A surface made of exposed β-strand, helix and loop asks a binder to do two kinds of chemistry at once: cover nonpolar side chains, and find hydrogen-bond partners for the polar groups it takes away from water. This site, on a DNA transposition protein from a Hyphomicrobiales bacterium, is such a surface. The binder is a 63-residue minibinder with a short strand followed by three helices.

Target sequence: MAKMKKDSLTGDLLSWQPAKITKEFKERDIRAQNIGAKYAKAIALTLNECELTRDEIAMGMSDYLGEKFGKNMLDAYAAETRHTHMIPLTRLEALIHVTGDLRLISLLATQFKNIVVDAVYSHLIKATMYGEKIAEMETELKTHNRKFNAIATQRGIEL

Starting binder: QSPIIVNEEEIETLTKLAKRDNPDVSDNPSIAVMAILEALAEAVRGGESVLEALRRIAKELEQ

Predicted structure:
């Protein structure tokens, strides 16, 4: 079984849902004078790194929103200006849907000490949390076993 | 394709596991969380249960 890609730790059997390696913009790449300019920089990175052209992205966003939407508005949202070209929430949602770039969601989540990941990890995270709880319970079990054995030895109770 | 939120408690647990699994992993929580999730997913694909993988990671620190 050959590995298909180096950019995924999950290997070839899990490649139907390629893992996103990075879920956040690097701070230095989006640092700006204000939050609006920060979003404009983030949108520009999303558009520039996407395999789709801006025309293709606009077409996909138009389909998602059910409204006419063109490349010129994408260019406006990606321009680092203090003007009134801030992306509307519904268009940001469409942009995320078309590009798959979850870093745009992560931009808000990190302000509230949260991380965004692909839902494919939902059950793995839950199983991991339960596994750690089992380890805690095993530690408690061992502690009480040792205490009883110590008392039993002191009192001459055979085990 | 759908995103989910990893909350602060989950991040704390997963980053500690990430450090246990690889002491050189980034201190950036997003990178560390993704690293351990990908390592656990690979282990499960390879035939381990999640619990087996966690126990193996715990033993690696004893070396």

All the structures and binding effects here come from calculation, not from experiment. Each variant is made from, and compared with, the best design so far, called the parent. Changes are always in the binder.

The first variant combines V6→L with L40→Q and comes out behind in the prediction. In the parent, V6 makes a backbone hydrogen bond with target I115 and rests against I115 and V117, while L40 on the second helix covers target L124 and T128. The variant cannot be placed reliably on the target. Extra bulk on the strand or a polar amide on a nonpolar patch could each be responsible.

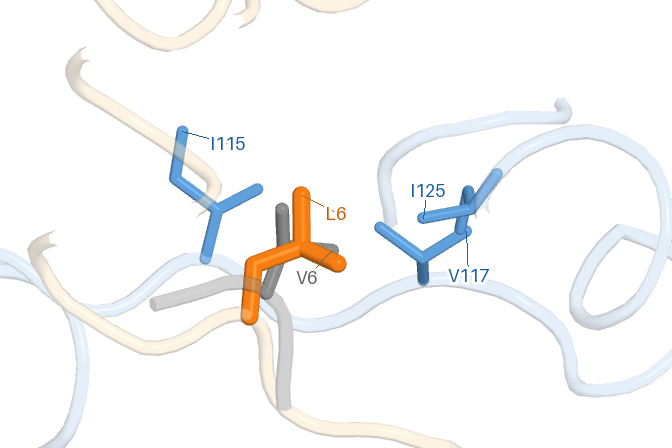
V6→L near target I115, V117 and I125, with the old side chain in gray, the new one in orange and the target residues in blue. These views use one predicted model apiece and draw its polar contacts as dashes; the discussion ignores those that don't recur across predictions.

With I11→S and R55→G, computed binding stays about level, and the parent is kept. I11 on the first helix lies against target N114 and I115, whereas serine only grazes K113 and I115. Glycine gives up the salt bridge from the third helix to target E138, and binder L51 picks up target I134. Either the lost contacts matter little or the new one compensates.

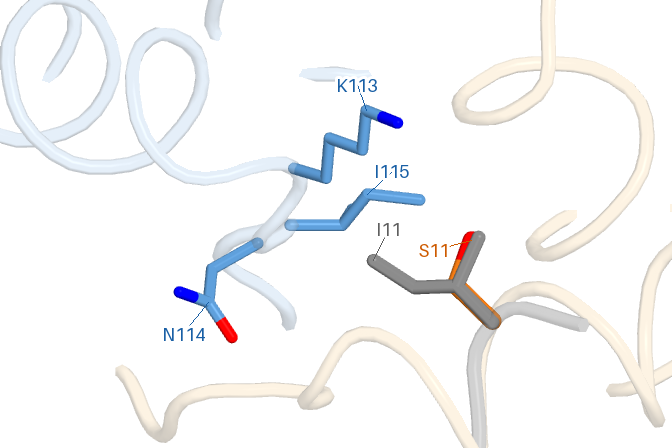
I11→S beside target K113, N114 and I115.

M34→Q is favored by the calculation and becomes the parent. From the second helix, methionine leans on target V117 and Y121. Glutamine turns instead to a target loop, lying along K20 and I21 and hydrogen bonding to the backbone of I21 and T22 and to the T22 side chain. Binder L37 also trades target Y121 for I21. An amide can both donate and accept hydrogen bonds, which probably suits this loop better than a thioether does.

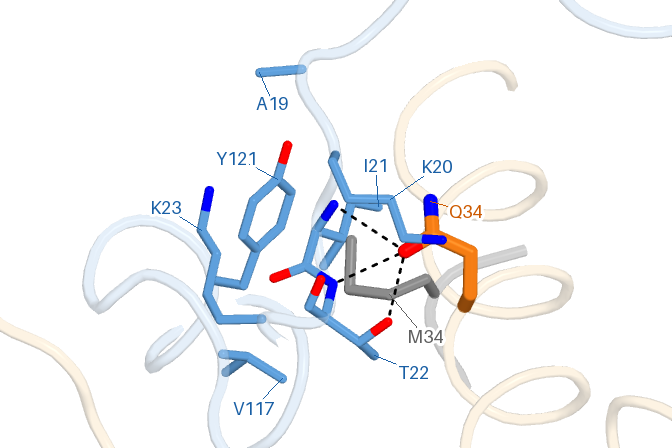
M34→Q with the target stretch from A19 to K23, and V117 and Y121.

With I5→L and E10→Q, computed binding goes up, and both are carried forward. Strand position 5 still touches target N114, and position 10 on the first helix still covers target I125 and M129. Elsewhere, binder Q1 gains target L102, and binder R45 leaves target W16. Removing a charge beside nonpolar side chains may help, but the contacts do not show which change matters.

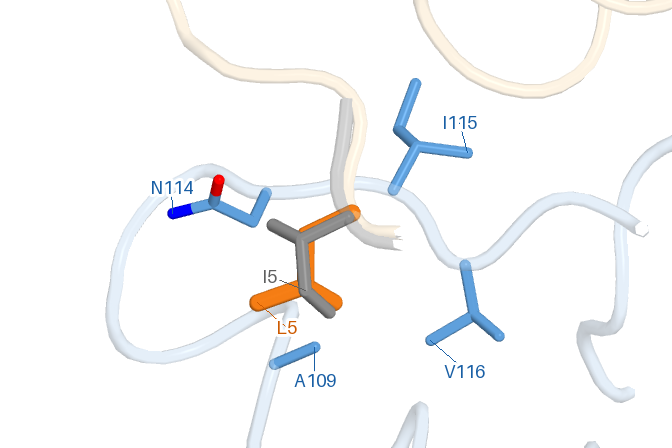
I5→L among target A109, N114, I115 and V116.

V6→T falls far behind the parent in the prediction. Valine pairs its backbone with target I115 and sets its side chain on V117; with threonine, no dependable bound arrangement emerges. The two residues have nearly the same shape, with a hydroxyl in place of a methyl, so the likely cost is burying a polar group that has no partner.

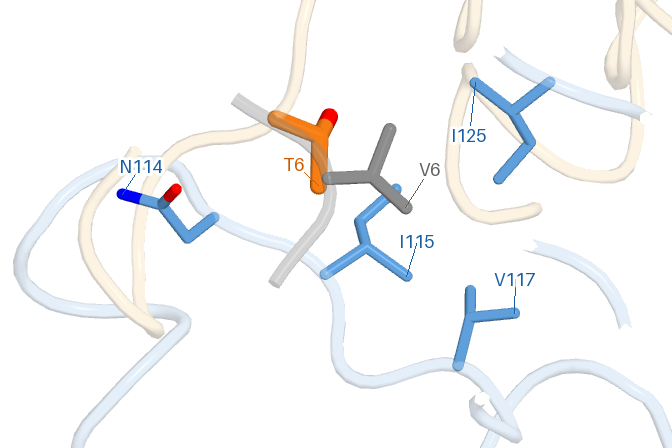
V6→T laid onto the parent's pose, near target N114, I115, V117 and I125.

L14→I is disfavored by the calculation. Leucine on the first helix spans target I125 and T128, but isoleucine reaches only I125. Binder L17 also loses target E132, and binder Q1 loses target L102. Since the two isomers are similarly nonpolar, moving the branch closer to the backbone probably spoils the fit.

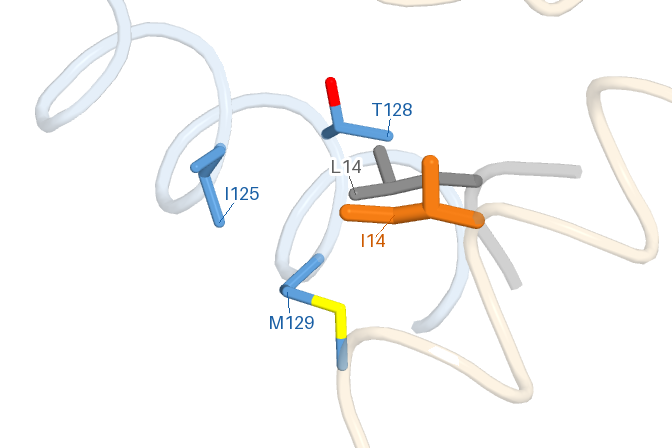
L14→I facing target I125, T128 and M129.

I4→V scores about even with the parent and is not adopted. Valine keeps the backbone hydrogen bond to target V117 and the contacts with V117 and A119, giving up only S122, while binder S30 gains a hydrogen bond to target T22. The extra reach of isoleucine seems to add little here.

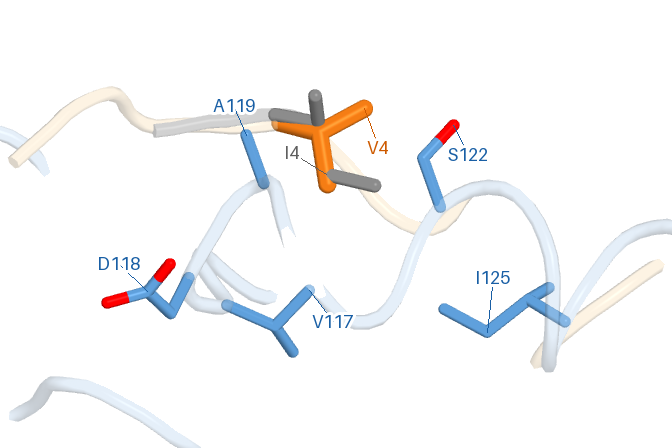
I4→V near target V117, A119, S122 and I125.

Pairing L5→N with S30→R sends computed binding sharply down. Asparagine still meets target N114. On the second helix, arginine replaces serine's hydrogen bond to target E24 with a salt bridge and also touches I115. However, binder Q34 loses its bonds to the backbone of target I21 and T22. The long arginine may disturb that loop, or asparagine, a poor strand former, may unsettle the binder's strand.

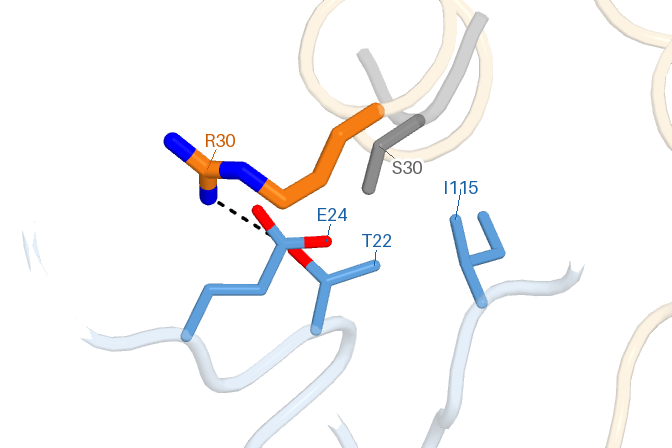
S30→R with target T22, E24 and I115.

Q34→H scores below the parent. Histidine touches target I21 and V117 but makes none of glutamine's hydrogen bonds to the loop, and binder L37 and E38 lose target I21 and P18, respectively. Polarity alone seems insufficient. Taken with the methionine result, this suggests that the position needs donors and acceptors placed where a flexible amide can put them.

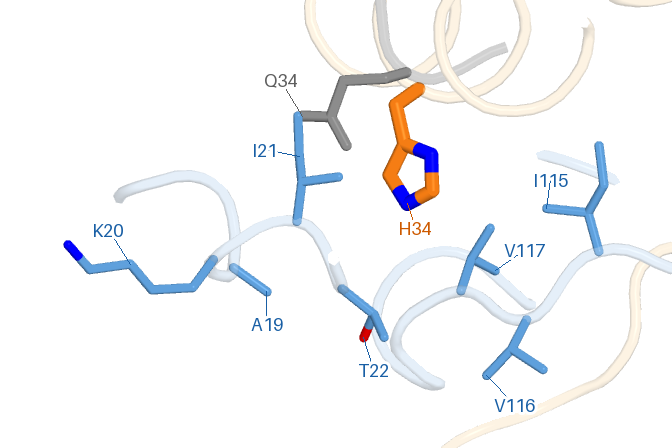
Q34→H between the target stretches A19 to T22 and I115 to V117.

Together, I4→M and E9→M leave the prediction essentially unchanged, so the parent stays. M4 preserves the strand contacts and extends to target I125, while M9 lets go of target M129, which glutamate touches. Nearby on the first helix, Q10 loses target I125, and L14 exchanges target I125 and T128 for M129. The gains and losses may simply cancel.

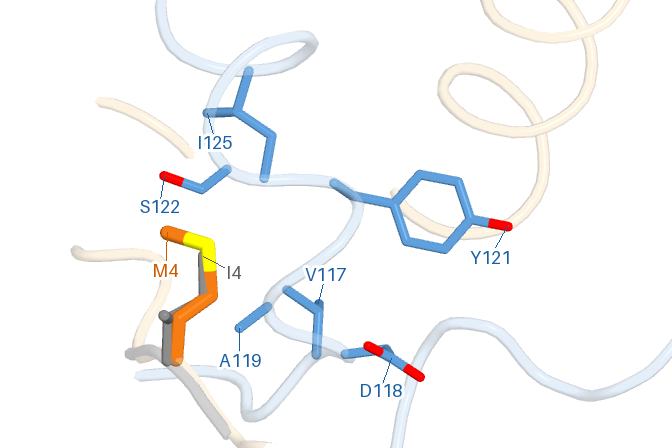
I4→M alongside target V117, A119, S122 and I125.

The variant with S2→G and P3→F comes out ahead in the prediction and takes over as parent. Glycine keeps serine's backbone hydrogen bond to target A119. At the start of the strand, proline touches target L102 and I105; phenylalanine covers both and adds V116, as binder Q1 leaves L102. The ring plausibly fills this nonpolar patch more fully, and glycine may give it freedom to settle, though neither change is tested alone.

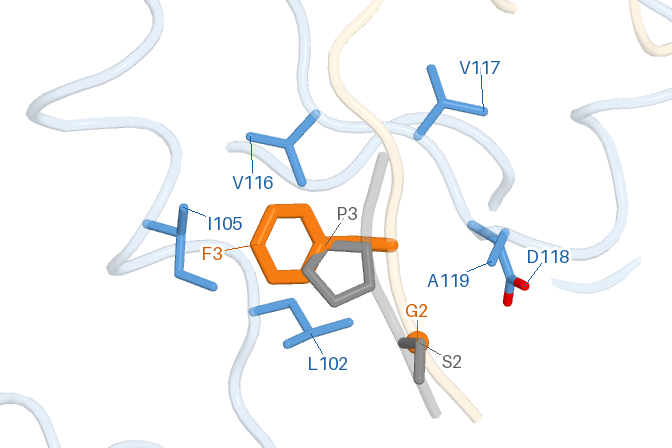
P3→F and S2→G with target L102, I105, V116 and A119.

L5→H with R20→V is strongly disfavored by the calculation. Leucine lies across target N114 and V116, which histidine merely brushes. Valine removes the salt bridge between the first helix and target E132. Binder Q34 also loses its bond to the side chain of target T22, and binder L37 loses target I21. With both packing and charge pairing affected, the loss cannot be assigned to one change.

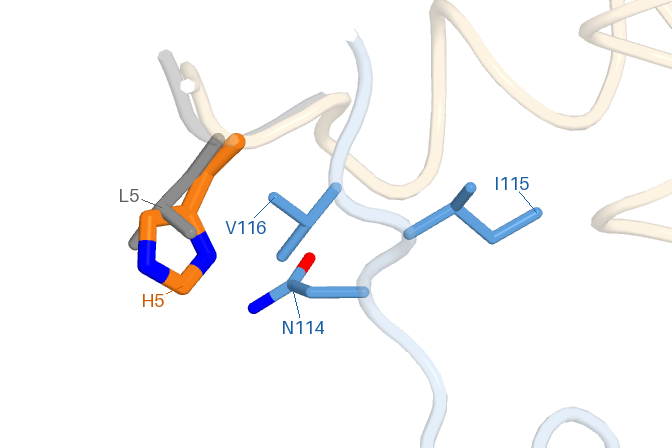
L5→H near target N114, I115 and V116, with the parent laid onto the variant's pose.

For V33→E plus L37→M, computed binding drops steeply. In the parent, these second-helix residues face nonpolar surface: V33 meets target I115, and L37 sits among target I21, L124 and I125. The variant's placement is too uncertain to read contacts from. Burying a carboxylate against isoleucine is a likely penalty, although the more flexible methionine may contribute.

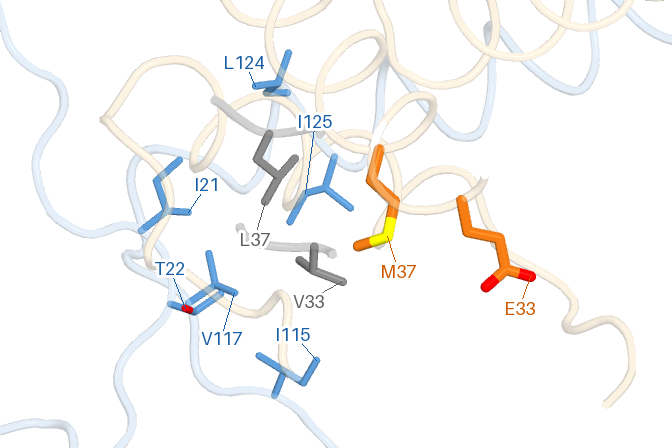
L37→M and V33→E laid onto the parent's pose, with target I21, I115, L124 and I125.

A variant carrying I4→W and L40→S scores far below the parent. Tryptophan retains the backbone bond to target V117 but exchanges A119 for K126, and neighboring binder L5 slips off target V116. Serine keeps leucine's contact with target L124 but loses T128. Crowding at the strand and thinner cover on the target helix are both plausible causes.

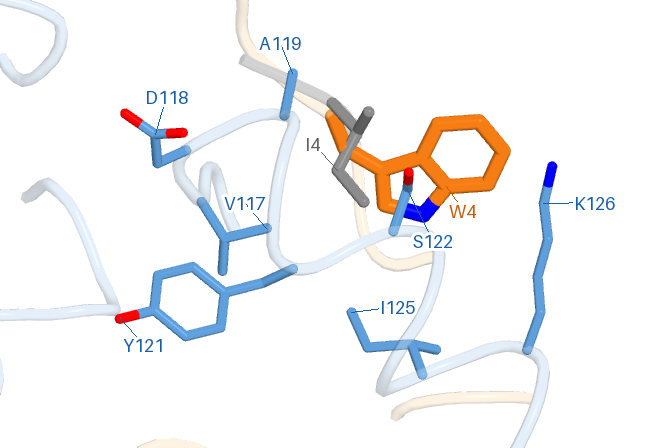
I4→W near target V117, A119, S122 and K126.

F3→W with L17→N is disfavored by the calculation. Tryptophan keeps target L102 and V116 but leaves I105 for K23, V117 and D118, while binder L5 loses target N114 and V116. On the first helix, asparagine hydrogen bonds to target E132 where leucine rests against it. The new contacts apparently fail to repay the disturbed packing, though the changes cannot be separated.

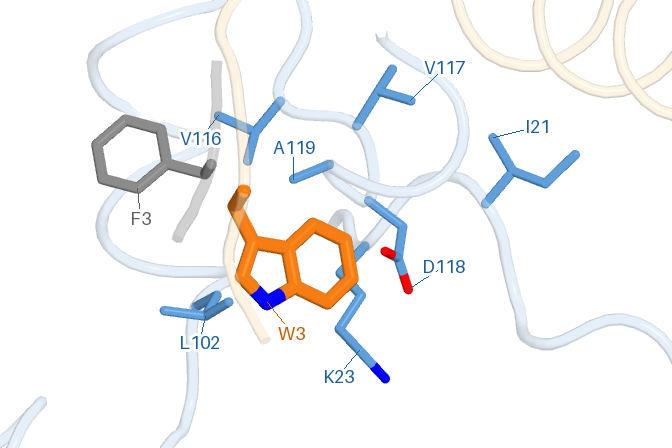
F3→W among target K23, L102, V116, V117 and D118.

R45→E comes out far behind in the prediction. Either side chain, on the second helix, touches target W16. With glutamate, however, binder Q34 loses its bonds to the backbone of target I21 and T22, and binder L5 loses target V116. An aromatic face generally prefers a cation to an anion, so reversing the charge may shift the target loop.

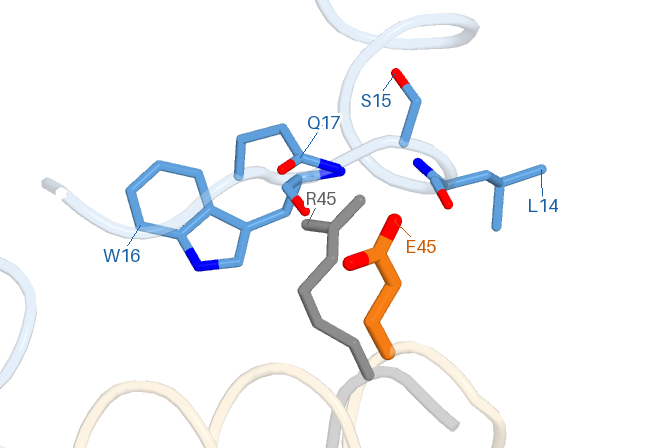
R45→E beside target L14, S15, W16 and Q17.

With I4→L and L51→K, computed binding goes down a long way. L4 reproduces isoleucine's contacts with target V117, A119 and S122. On the third helix, L51 rests on target G131 and I134, whereas lysine finds no lasting partner. That makes lysine a suspect, but binder F3 and L5 also lose target L102 and V116, respectively, so the strand change may share the cost.

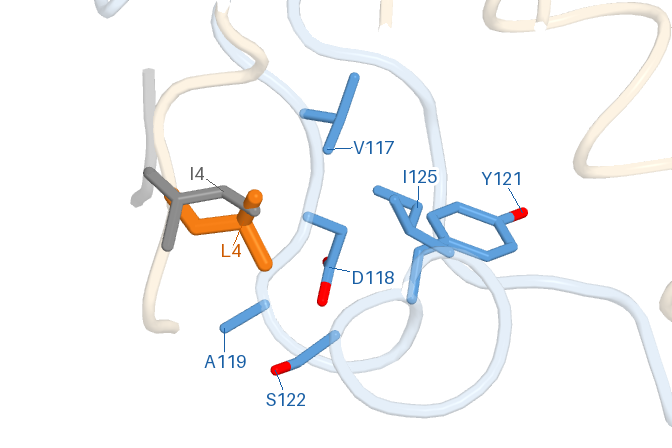
I4→L with target V117, A119, S122 and I125.

P29→Y and E42→A, both on the second helix, score about level with the parent and are not kept. Tyrosine settles against target I115, which proline hardly reaches. Alanine gives up glutamate's contact with target W16, and binder L37 loses target L124, perhaps offsetting the gain.

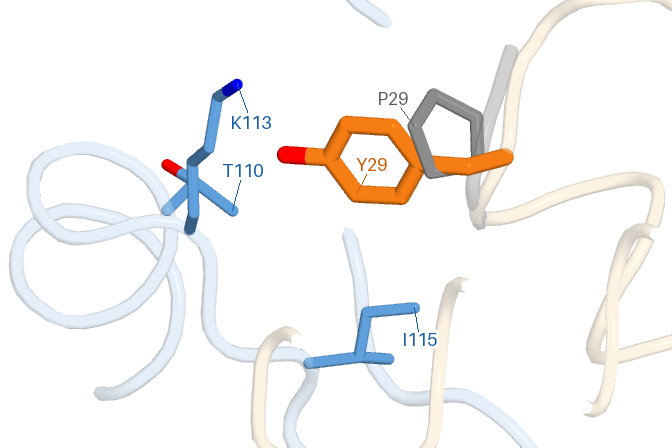
P29→Y near target T110, K113 and I115.

The best design carries S2→G, P3→F, I5→L, E10→Q and M34→Q. It comes out far ahead of the starting binder in the prediction, with a confidently modelled interface.

Final binder: QGFILVNEEQIETLTKLAKRDNPDVSDNPSIAVQAILEALAEAVRGGESVLEALRRIAKELEQ

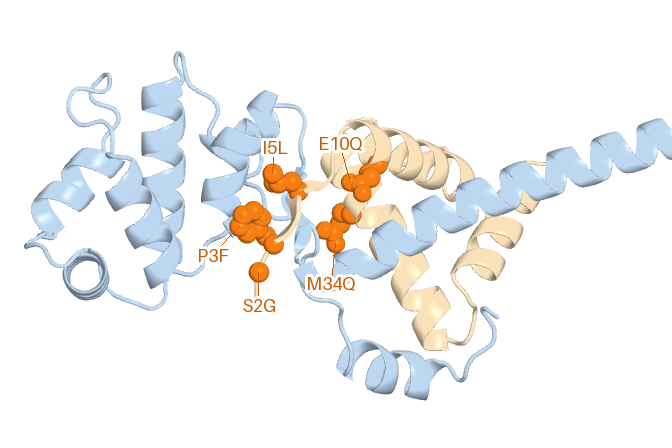
The whole final complex, with the target in pale blue, the binder in pale orange and the side chains that differ from the start as orange spheres.

The predictions favor a binder whose backbone pairs with target I115, V117 and A119 and carries nonpolar side chains there: phenylalanine at position 3, a medium-sized residue at 4, leucine at 5 and valine at 6. They also favor glutamine at 34 to hydrogen bond with the target loop, leucine over isoleucine at 14, and arginine over glutamate at 45, beside target W16. Paired changes suggest, less firmly, keeping binder V33, L37, L40 and L51 nonpolar, position 10 neutral, and R20 opposite target E132. They argue against polar groups on the nonpolar contacts, possibly against tryptophan in the strand, and against changes that pull Q34 away from the loop backbone.